Sequence edits in a minibinder against a WD-like domain-containing protein from Sordariomycetes

Target sequence: MKLNAIIPLLAWSASAAVIKPDSDTVVLGRRDTYTCNTAHYPSNPNDCNGLYEDIASGTAYANLETASPRTLRRGTCFVSWSDNVVGHSRDLLPYIFNLRNSCIFGQRKSGIVKDVHLYGQSKATAICLSNRGTGCRN

Starting binder sequence: MSEAERKLAELERLIYERLAEVSGNKSIGEAMMKLGGSPEQRAWRLRQYAEFLPEFEQEVAEVEAELAAE

Predicted structure:
Amino acid sequence: MKLNAIIPLLAWSASAAVIKPDSDTVVLGRRDTYTCNTAHYPSNPNDCNGLYEDIASGTAYANLETASPRTLRRGTCFVSWSDNVVGHSRDLLPYIFNLRNSCIFGQRKSGIVKDVHLYGQSKATAICLSNRGTGCRN
Amino acid sequence: MSEAERKLAELERLIYERLAEVSGNKSIGEAMMKLGGSPEQRAWRLRQYAEFLPEFEQEVAEVEAELAAE
């Protein structure tokens, strides 16, 4: 059961002397895949910094499984997720961080990460960081 | 609290302090420390940041291995 998850992680770790994260594609040993997109870029990209802070502090909150709509916003920046996965909105923070750095600031594009598996569950979700709270699809 | 859990807590403090410095907001580090969860969930969370913070990669791997050994 957990043997497959442990084995790929250990093998990935052993072969992952790779020192850099990918900017907009698959990272070694991960299932999730990052893509930056030219559409739906926030008109004030610094709002994505504020959104991160709002979620981290608890000023913005969602239960990822029950929220409707599946989004949180600050100004022109939205994080959204495609599926009813078990989780707290703070579980999105590493993905927001990476999408912000790689896509929003790194390429001046919106971003999506697909096939995200939050801790302890087999159900996957996409996570989008963009100027819209809809249309995030895995 | 086990030694692996103590190391996890110390590593959480280091990583979240680094994230607070990068974002320019020290209160974020304090909020992140309060997220909670099992030791395994907390280690999983740090793993997601290690992709961006390669200076912590080895320490995260060590904590993951120690938690798995318990």
């Amino acid at each position: 059961m957990k043997l497959n998850a442990i084995i790929p992680l250990l093998a990935w770790s052993a072969s992952a002397a790779v020192i850099k994260p990918d900017s907009d594609t698959v990272v070694l040993g991960r299932r999730d895949t990052y893509t930056c997109n030219t559409a739906h870029y926030p008109s004030n990209p610094n709002d994505c910094n504020g959104l991160y802070e709002d979620i981290a502090s608890g000023t913005a909150y969602a239960n990822l499984e029950t929220a409707s709509p599946r989004t949180l916003r600050r100004g022109t920046c939205f994080v959204s997720w495609s599926d009813n996965v078990v989780g707290h909105s703070r579980d999105l923070l590493p993905y927001i961080f990476n999408l912000r750095n790689s896509c929003i600031f790194g390429q001046r594009k919106s971003g999506i990460v697909k096939d995200v598996h939050l801790y302890g569950q087999s159900k996957a979700t996409a996570i989008c960081l963009s100027n819209r709270g809809t249309g995030c699809r895995n | 609290m086990s030694e692996a859990e103590r190391k996890l807590a110390e590593l959480e403090r280091l990583i979240y302090e680094r994230l607070a410095e990068v974002s320019g907001n020290k209160s974020i580090g304090e909020a992140m420390m309060k997220l909670g969860g099992s030791p395994e969930q907390r280690a999983w969370r740090l793993r997601q940041y290690a992709e961006f913070l390669p200076e912590f990669e080895q320490e995260v791997a060590e904590v993951e291995a120690e938690l798995a050994a318990e």

All structures and effects described here are computed predictions, and none has been tested by experiment.

(1) If E51Q is introduced into the starting binder, binding is predicted to improve greatly. Binder Glu51, in helix 3, lies against target Val27 and forms a salt bridge with Arg30, whereas Gln51 hydrogen-bonds to target Asp32. A neutral amide probably suits this acidic partner better than a carboxylate would. This candidate becomes the reference for the next edit.

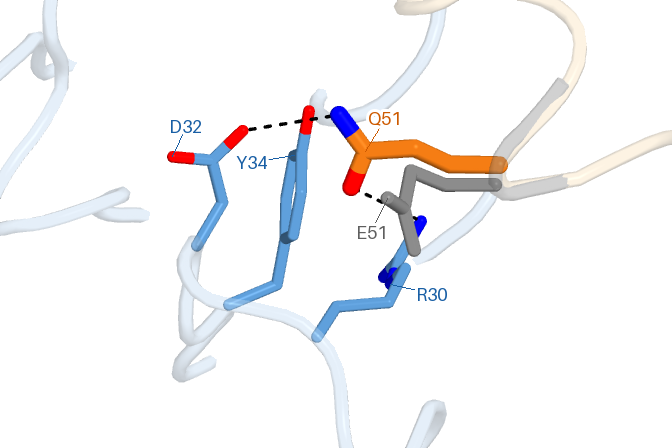
E51Q near target Arg30, Asp32 and Tyr34, with the old side chain gray, the new one orange and target residues blue. The close-ups each come from a single predicted structure, whose polar contacts are dashed; the discussion ignores those that don't recur across predictions.

(2) Once P54R is made, the binder is expected to grip the target far more loosely than the reference does. Binder Pro54 has no persistent target contact and the candidate cannot be placed reliably, so contacts offer no explanation. Proline may help shape helix 4. The reference stands.

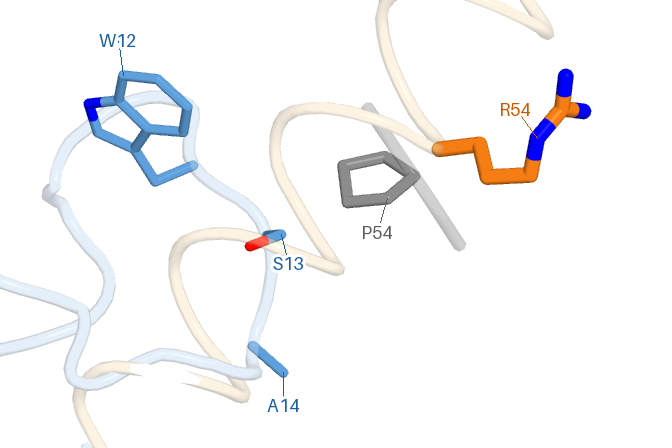
P54R overlaid on the reference pose, with target Trp12, Ser13 and Ala14.

(3) Computed for A31I: tighter binding. In binder helix 2, Ala31 only grazes target Ala56, while the larger Ile31 packs against it. The binder also repositions: its Gln51 gains contacts with target Asp32, including a backbone hydrogen bond, and its Glu57 pairs with target Arg31. The benefit may therefore arise partly at a distance. The edit is kept.

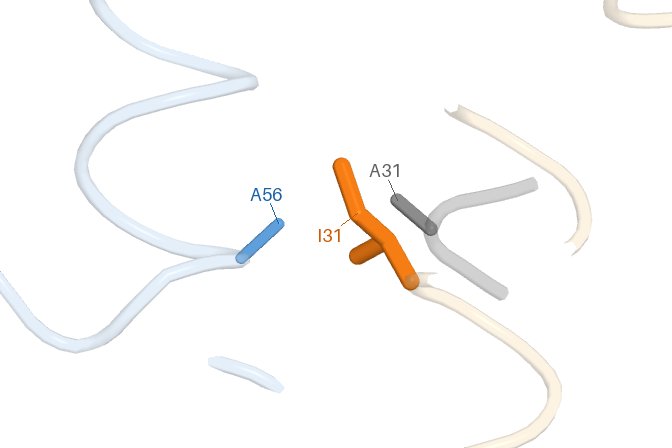
A31I beside target Ala56.

(4) In the V22I/M32A candidate, the predicted association is stronger than in the reference. Ile22, in binder helix 1, keeps valine's contact with target Phe97 and also reaches Asn101. Binder Met32 only brushes target Tyr52 and Leu93, so alanine gives up little. Binder Glu62 also comes against target Val26. Fuller packing may help, although the edits cannot be separated. Both are carried forward.

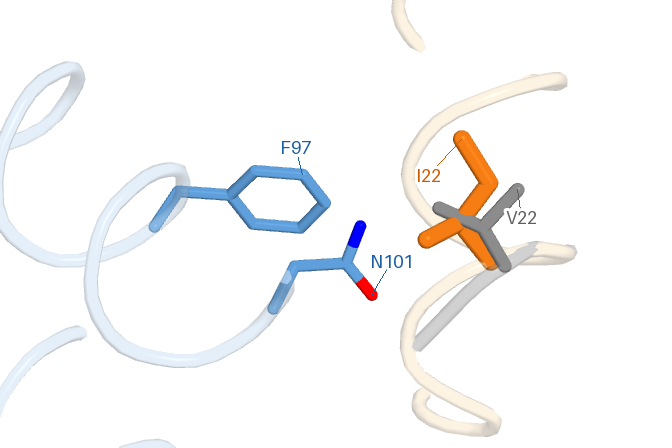
V22I with target Phe97 and Asn101.

(5) Carrying I22F/I28L/A32Q, the binder is predicted to be impaired in binding. Its Phe22 loses isoleucine's contacts with target Phe97 and Asn101, perhaps because the ring fits poorly, while Leu28 preserves packing on target Tyr52 and Phe97. Binder Gln32 and Gln41 gain hydrogen bonds to target Tyr52 and Asp91, respectively, but binder Ser27 loses one to Glu53. The set is discarded.

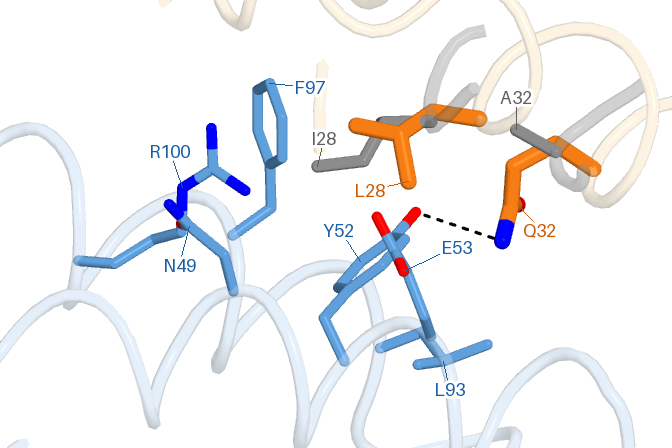
I28L and A32Q among target Asn49, Tyr52, Glu53, Leu93, Phe97 and Arg100.

(6) Applied to the reference, R47E/Y49E/A61S is predicted to disfavor binding strongly. No dependable pose emerges. Binder Arg47 and Ala61 touch the target only lightly, whereas Tyr49 hydrogen-bonds to target Tyr52 and covers Pro94 and Phe97. A charge on this nonpolar patch is a plausible, though unisolated, cause. None of the edits is kept.

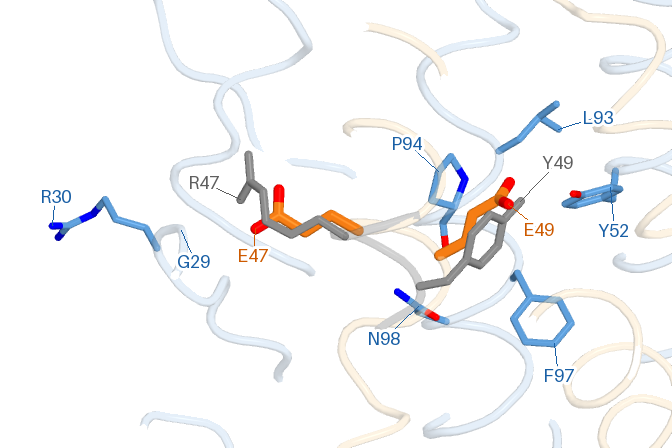
Y49E and R47E overlaid on the reference pose, with target Gly29, Arg30, Tyr52, Pro94 and Phe97.

(7) If E40I is introduced, modelled binding weakens greatly. Glu40, in binder helix 3, rests on target Tyr119, but Ile40 finds no lasting partner. The pose moves, and binder Asn25 loses its hydrogen bond to target Glu53. Glutamate's longer, flexible side chain may reach the ring where branched isoleucine cannot. Glu40 stays.

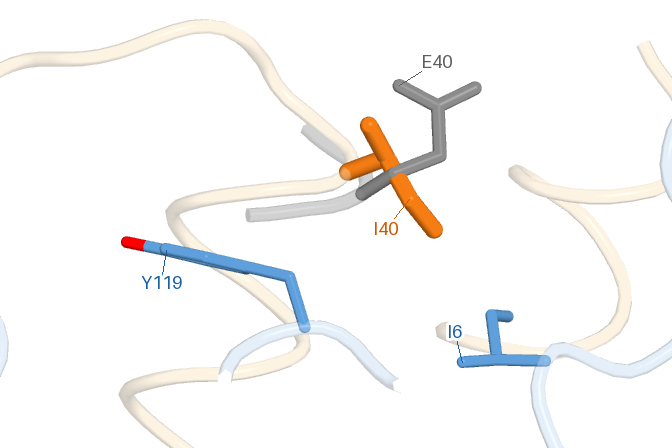
E40I with target Ile6 and Tyr119.

(8) Once A61K is made, the expected grip is about as tight as that of the reference. In binder helix 4, alanine skims target Val26 and Leu28, and lysine skims Lys20 and Gly29. As the pose adjusts, binder Asn25 meets target Asn49 and binder Glu62 leaves target Val26. The position appears peripheral, and the edit is not adopted.

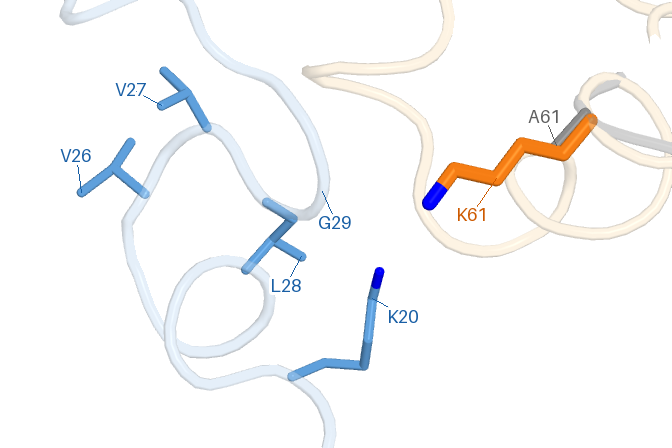
A61K near target Lys20, Val26, Leu28 and Gly29.

(9) Computed for Q48F: much weaker binding. Gln48, in binder helix 3, packs against target Pro94 and Tyr95, hydrogen-bonds to Tyr95 and shares a backbone-mediated hydrogen bond with Asn98. The candidate has no trustworthy placement. Phenylalanine lacks the polar amide and may be too bulky here, so Gln48 is retained.

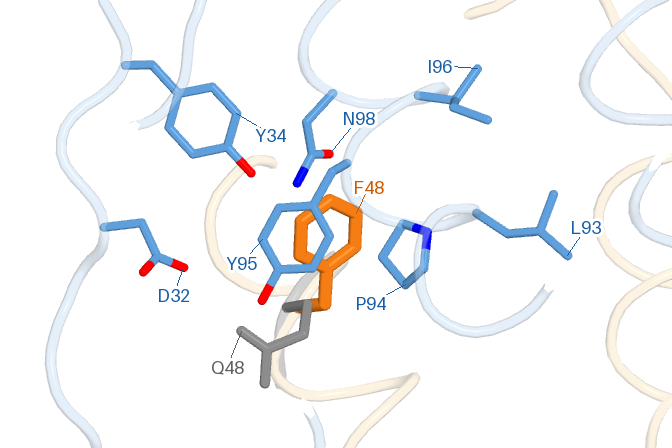
Q48F overlaid on the reference pose, with target Pro94, Tyr95 and Asn98.

(10) In the I28Y/L35Q/E55L candidate, the predicted association is weaker than in the reference. Binder Tyr28 keeps isoleucine's partners and adds a hydrogen bond to target Asn49. In the binder loop, Gln35 retains target Leu93 but loses Ala56, and position 55 remains without steady contact. The pose shifts, breaking the hydrogen bonds from binder Gln51 to target Asp32 and bringing binder Arg47 near the like-charged target Arg30. These costs may outweigh the new bond, and the reference is unchanged.

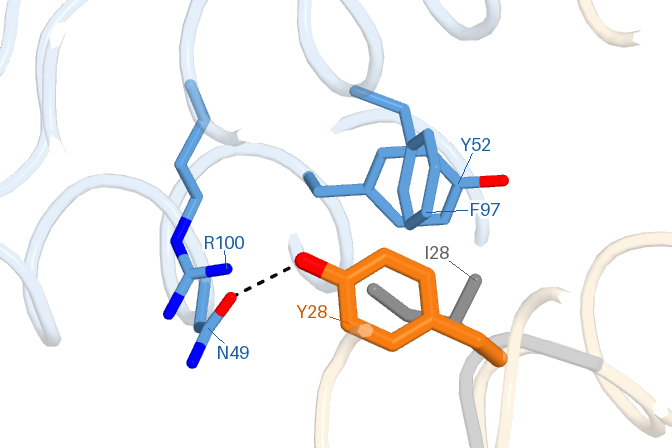
I28Y with target Asn49, Tyr52, Phe97 and Arg100.

(11) Carrying Y49L/Q51S, the binder is predicted to be severely impaired in binding. Its Leu49 still covers target Pro94 and Phe97 but has no hydroxyl for Tyr52. The shorter Ser51 bonds to target Arg30 in place of Arg31 and Asp32. In the altered pose, binder Glu57 and Glu62 also lose target Arg31 and Val26. Either edit could be responsible, and both are dropped.

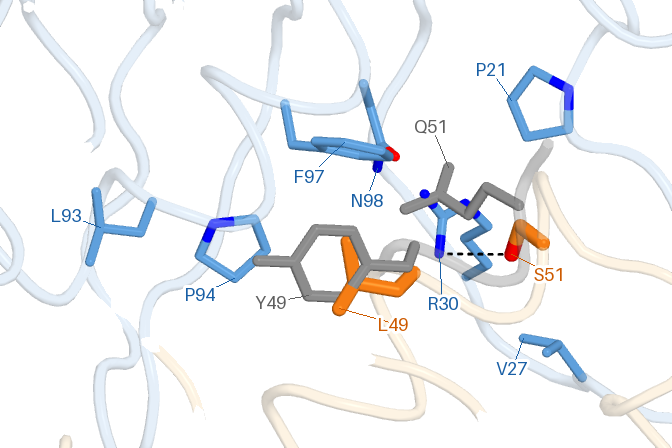
Y49L and Q51S with target Arg30, Pro94 and Phe97.

(12) Applied to the reference, N25H/I28L/Q48F strongly disfavors binding in the model. No reliable complex is obtained. The edits replace binder Asn25, which bonds to target Glu53, and Ile28, which packs on target Tyr52 and Phe97. Because Q48F alone has a similar effect, it may suffice to explain the result. The reference stands.

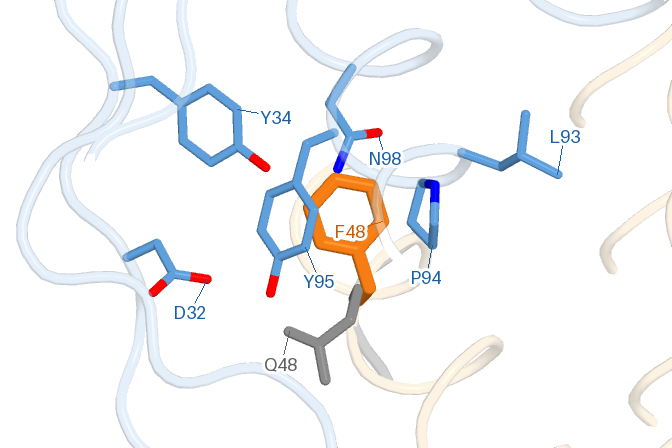
Q48F overlaid on the reference pose, with target Asp32, Tyr34, Pro94, Tyr95 and Asn98.

(13) If L19I/Q41E/R45A is introduced, binding is expected to weaken. Binder Ile19 keeps leucine's contact with target Phe97. Glu41 still meets target Tyr119 but puts a negative charge near Asp91, and Ala45 loses most of arginine's packing on target Pro94. Binder Ser23 and Ile28 also leave Phe97. Repulsion and reduced packing may both contribute, and the set is rejected.

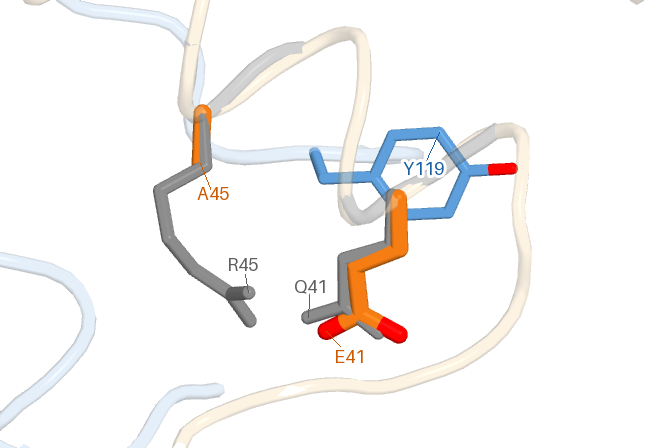
Q41E and R45A with target Tyr119.

(14) Once E3K/I31A/A32S is made, the binder is predicted to grip more tightly than the reference does. Its Ser32 supplies a hydroxyl that bonds to target Tyr52, Ala31 again only grazes target Ala56, and position 3 has no steady contact before or after. Binder Gln41 gains a hydrogen bond to target Asp91, while binder Ser27 exchanges its bond to Glu53 for packing. The new bonds may help, but candidate 5 also forms them, so they do not guarantee a gain. All three edits are carried forward.

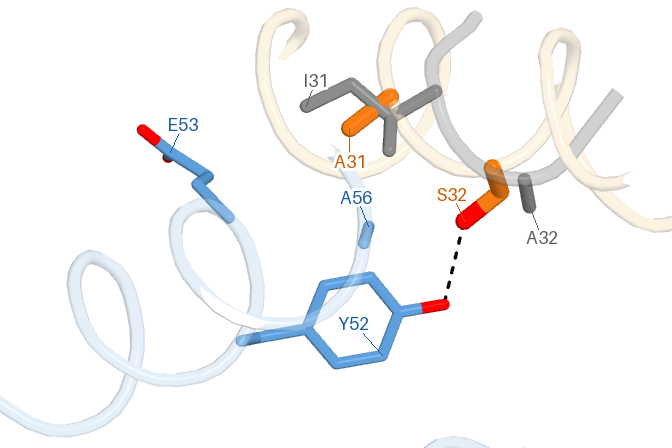
I31A and A32S with target Tyr52, Glu53 and Ala56.

(15) Computed for L35A: essentially unaltered binding. Binder Leu35 packs on target Ala56, Arg90 and Leu93, whereas Ala35 makes a backbone hydrogen bond with Arg90. Binder Ala31 gains contact with target Glu53, and binder Gln41 loses its bond to Asp91. These changes may offset one another. Leu35 stays.

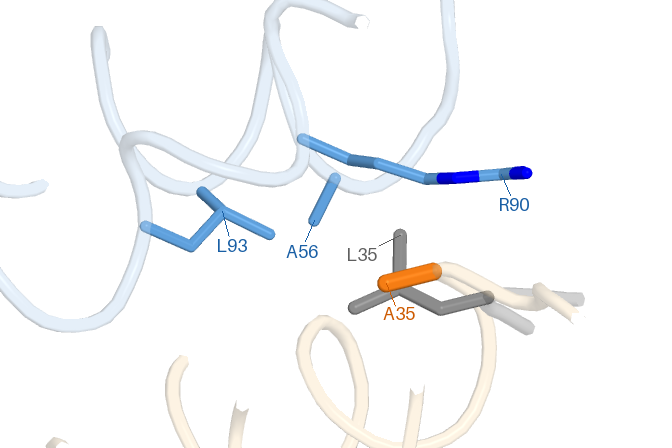
L35A with target Ala56, Arg90 and Leu93.

(16) In the E57F candidate, the predicted association is about as strong as in the reference. Glu57, in binder helix 4, packs on target Leu28 and forms a salt bridge with Arg31, while Phe57 only brushes Gly29. The lost interactions apparently contribute little. The edit is not adopted.

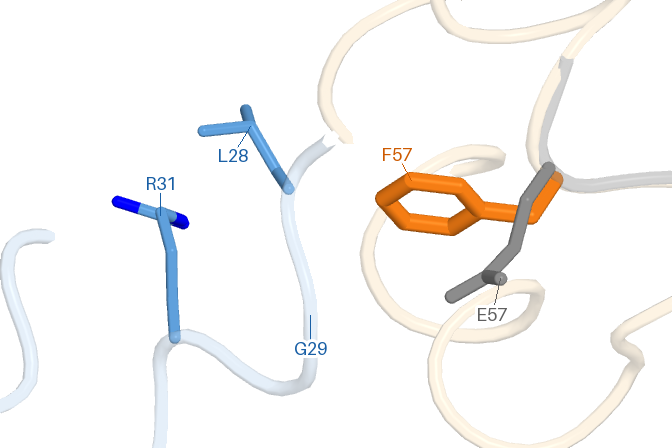
E57F with target Leu28, Gly29 and Arg31.

The best design overall is candidate 14, which is predicted to bind far better than the starting binder and has a confidently modelled interface. Its net edits are E3K/V22I/M32S/E51Q.

Final binder sequence: MSKAERKLAELERLIYERLAEISGNKSIGEASMKLGGSPEQRAWRLRQYAQFLPEFEQEVAEVEAELAAE

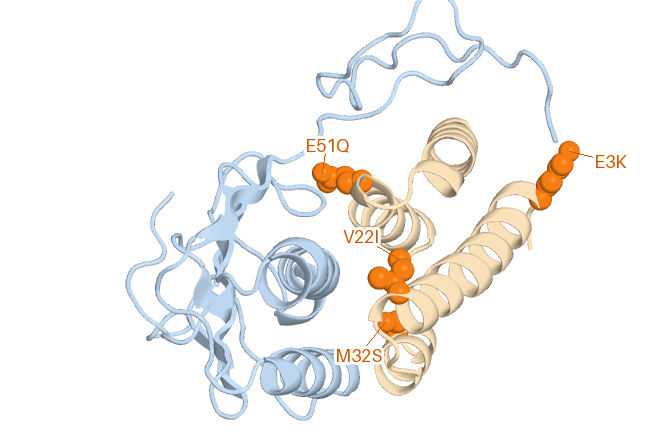
The final complex, with the target pale blue, the binder pale orange and side chains that differ from the start as orange spheres.

Against this target, the predictions favor a binder whose helix 3 combines packing with hydrogen bonding. Binder Glu40, Gln41 and Trp44 meet target Tyr119, with tryptophan also covering Tyr95 and Leu118. Binder Gln48 offers an amide to target Tyr95, Tyr49 spans target Leu93, Pro94 and Phe97 while bonding to Tyr52, and neutral Gln51 engages target Asp32. Aliphatic side chains at binder positions 19, 22 and 28 cover target Phe97, and a small polar Ser32 suits target Tyr52. Binder positions 35, 57 and 61 tolerate the single edits tried.

The predictions disfavor arginine in place of binder Pro54, isoleucine at 40, phenylalanine at 48 and glutamate at 51. Combined edits suggest, less certainly, avoiding an aromatic ring at binder position 22, a negative charge at 41, truncation of Arg45 or Gln51, and replacement of Tyr49.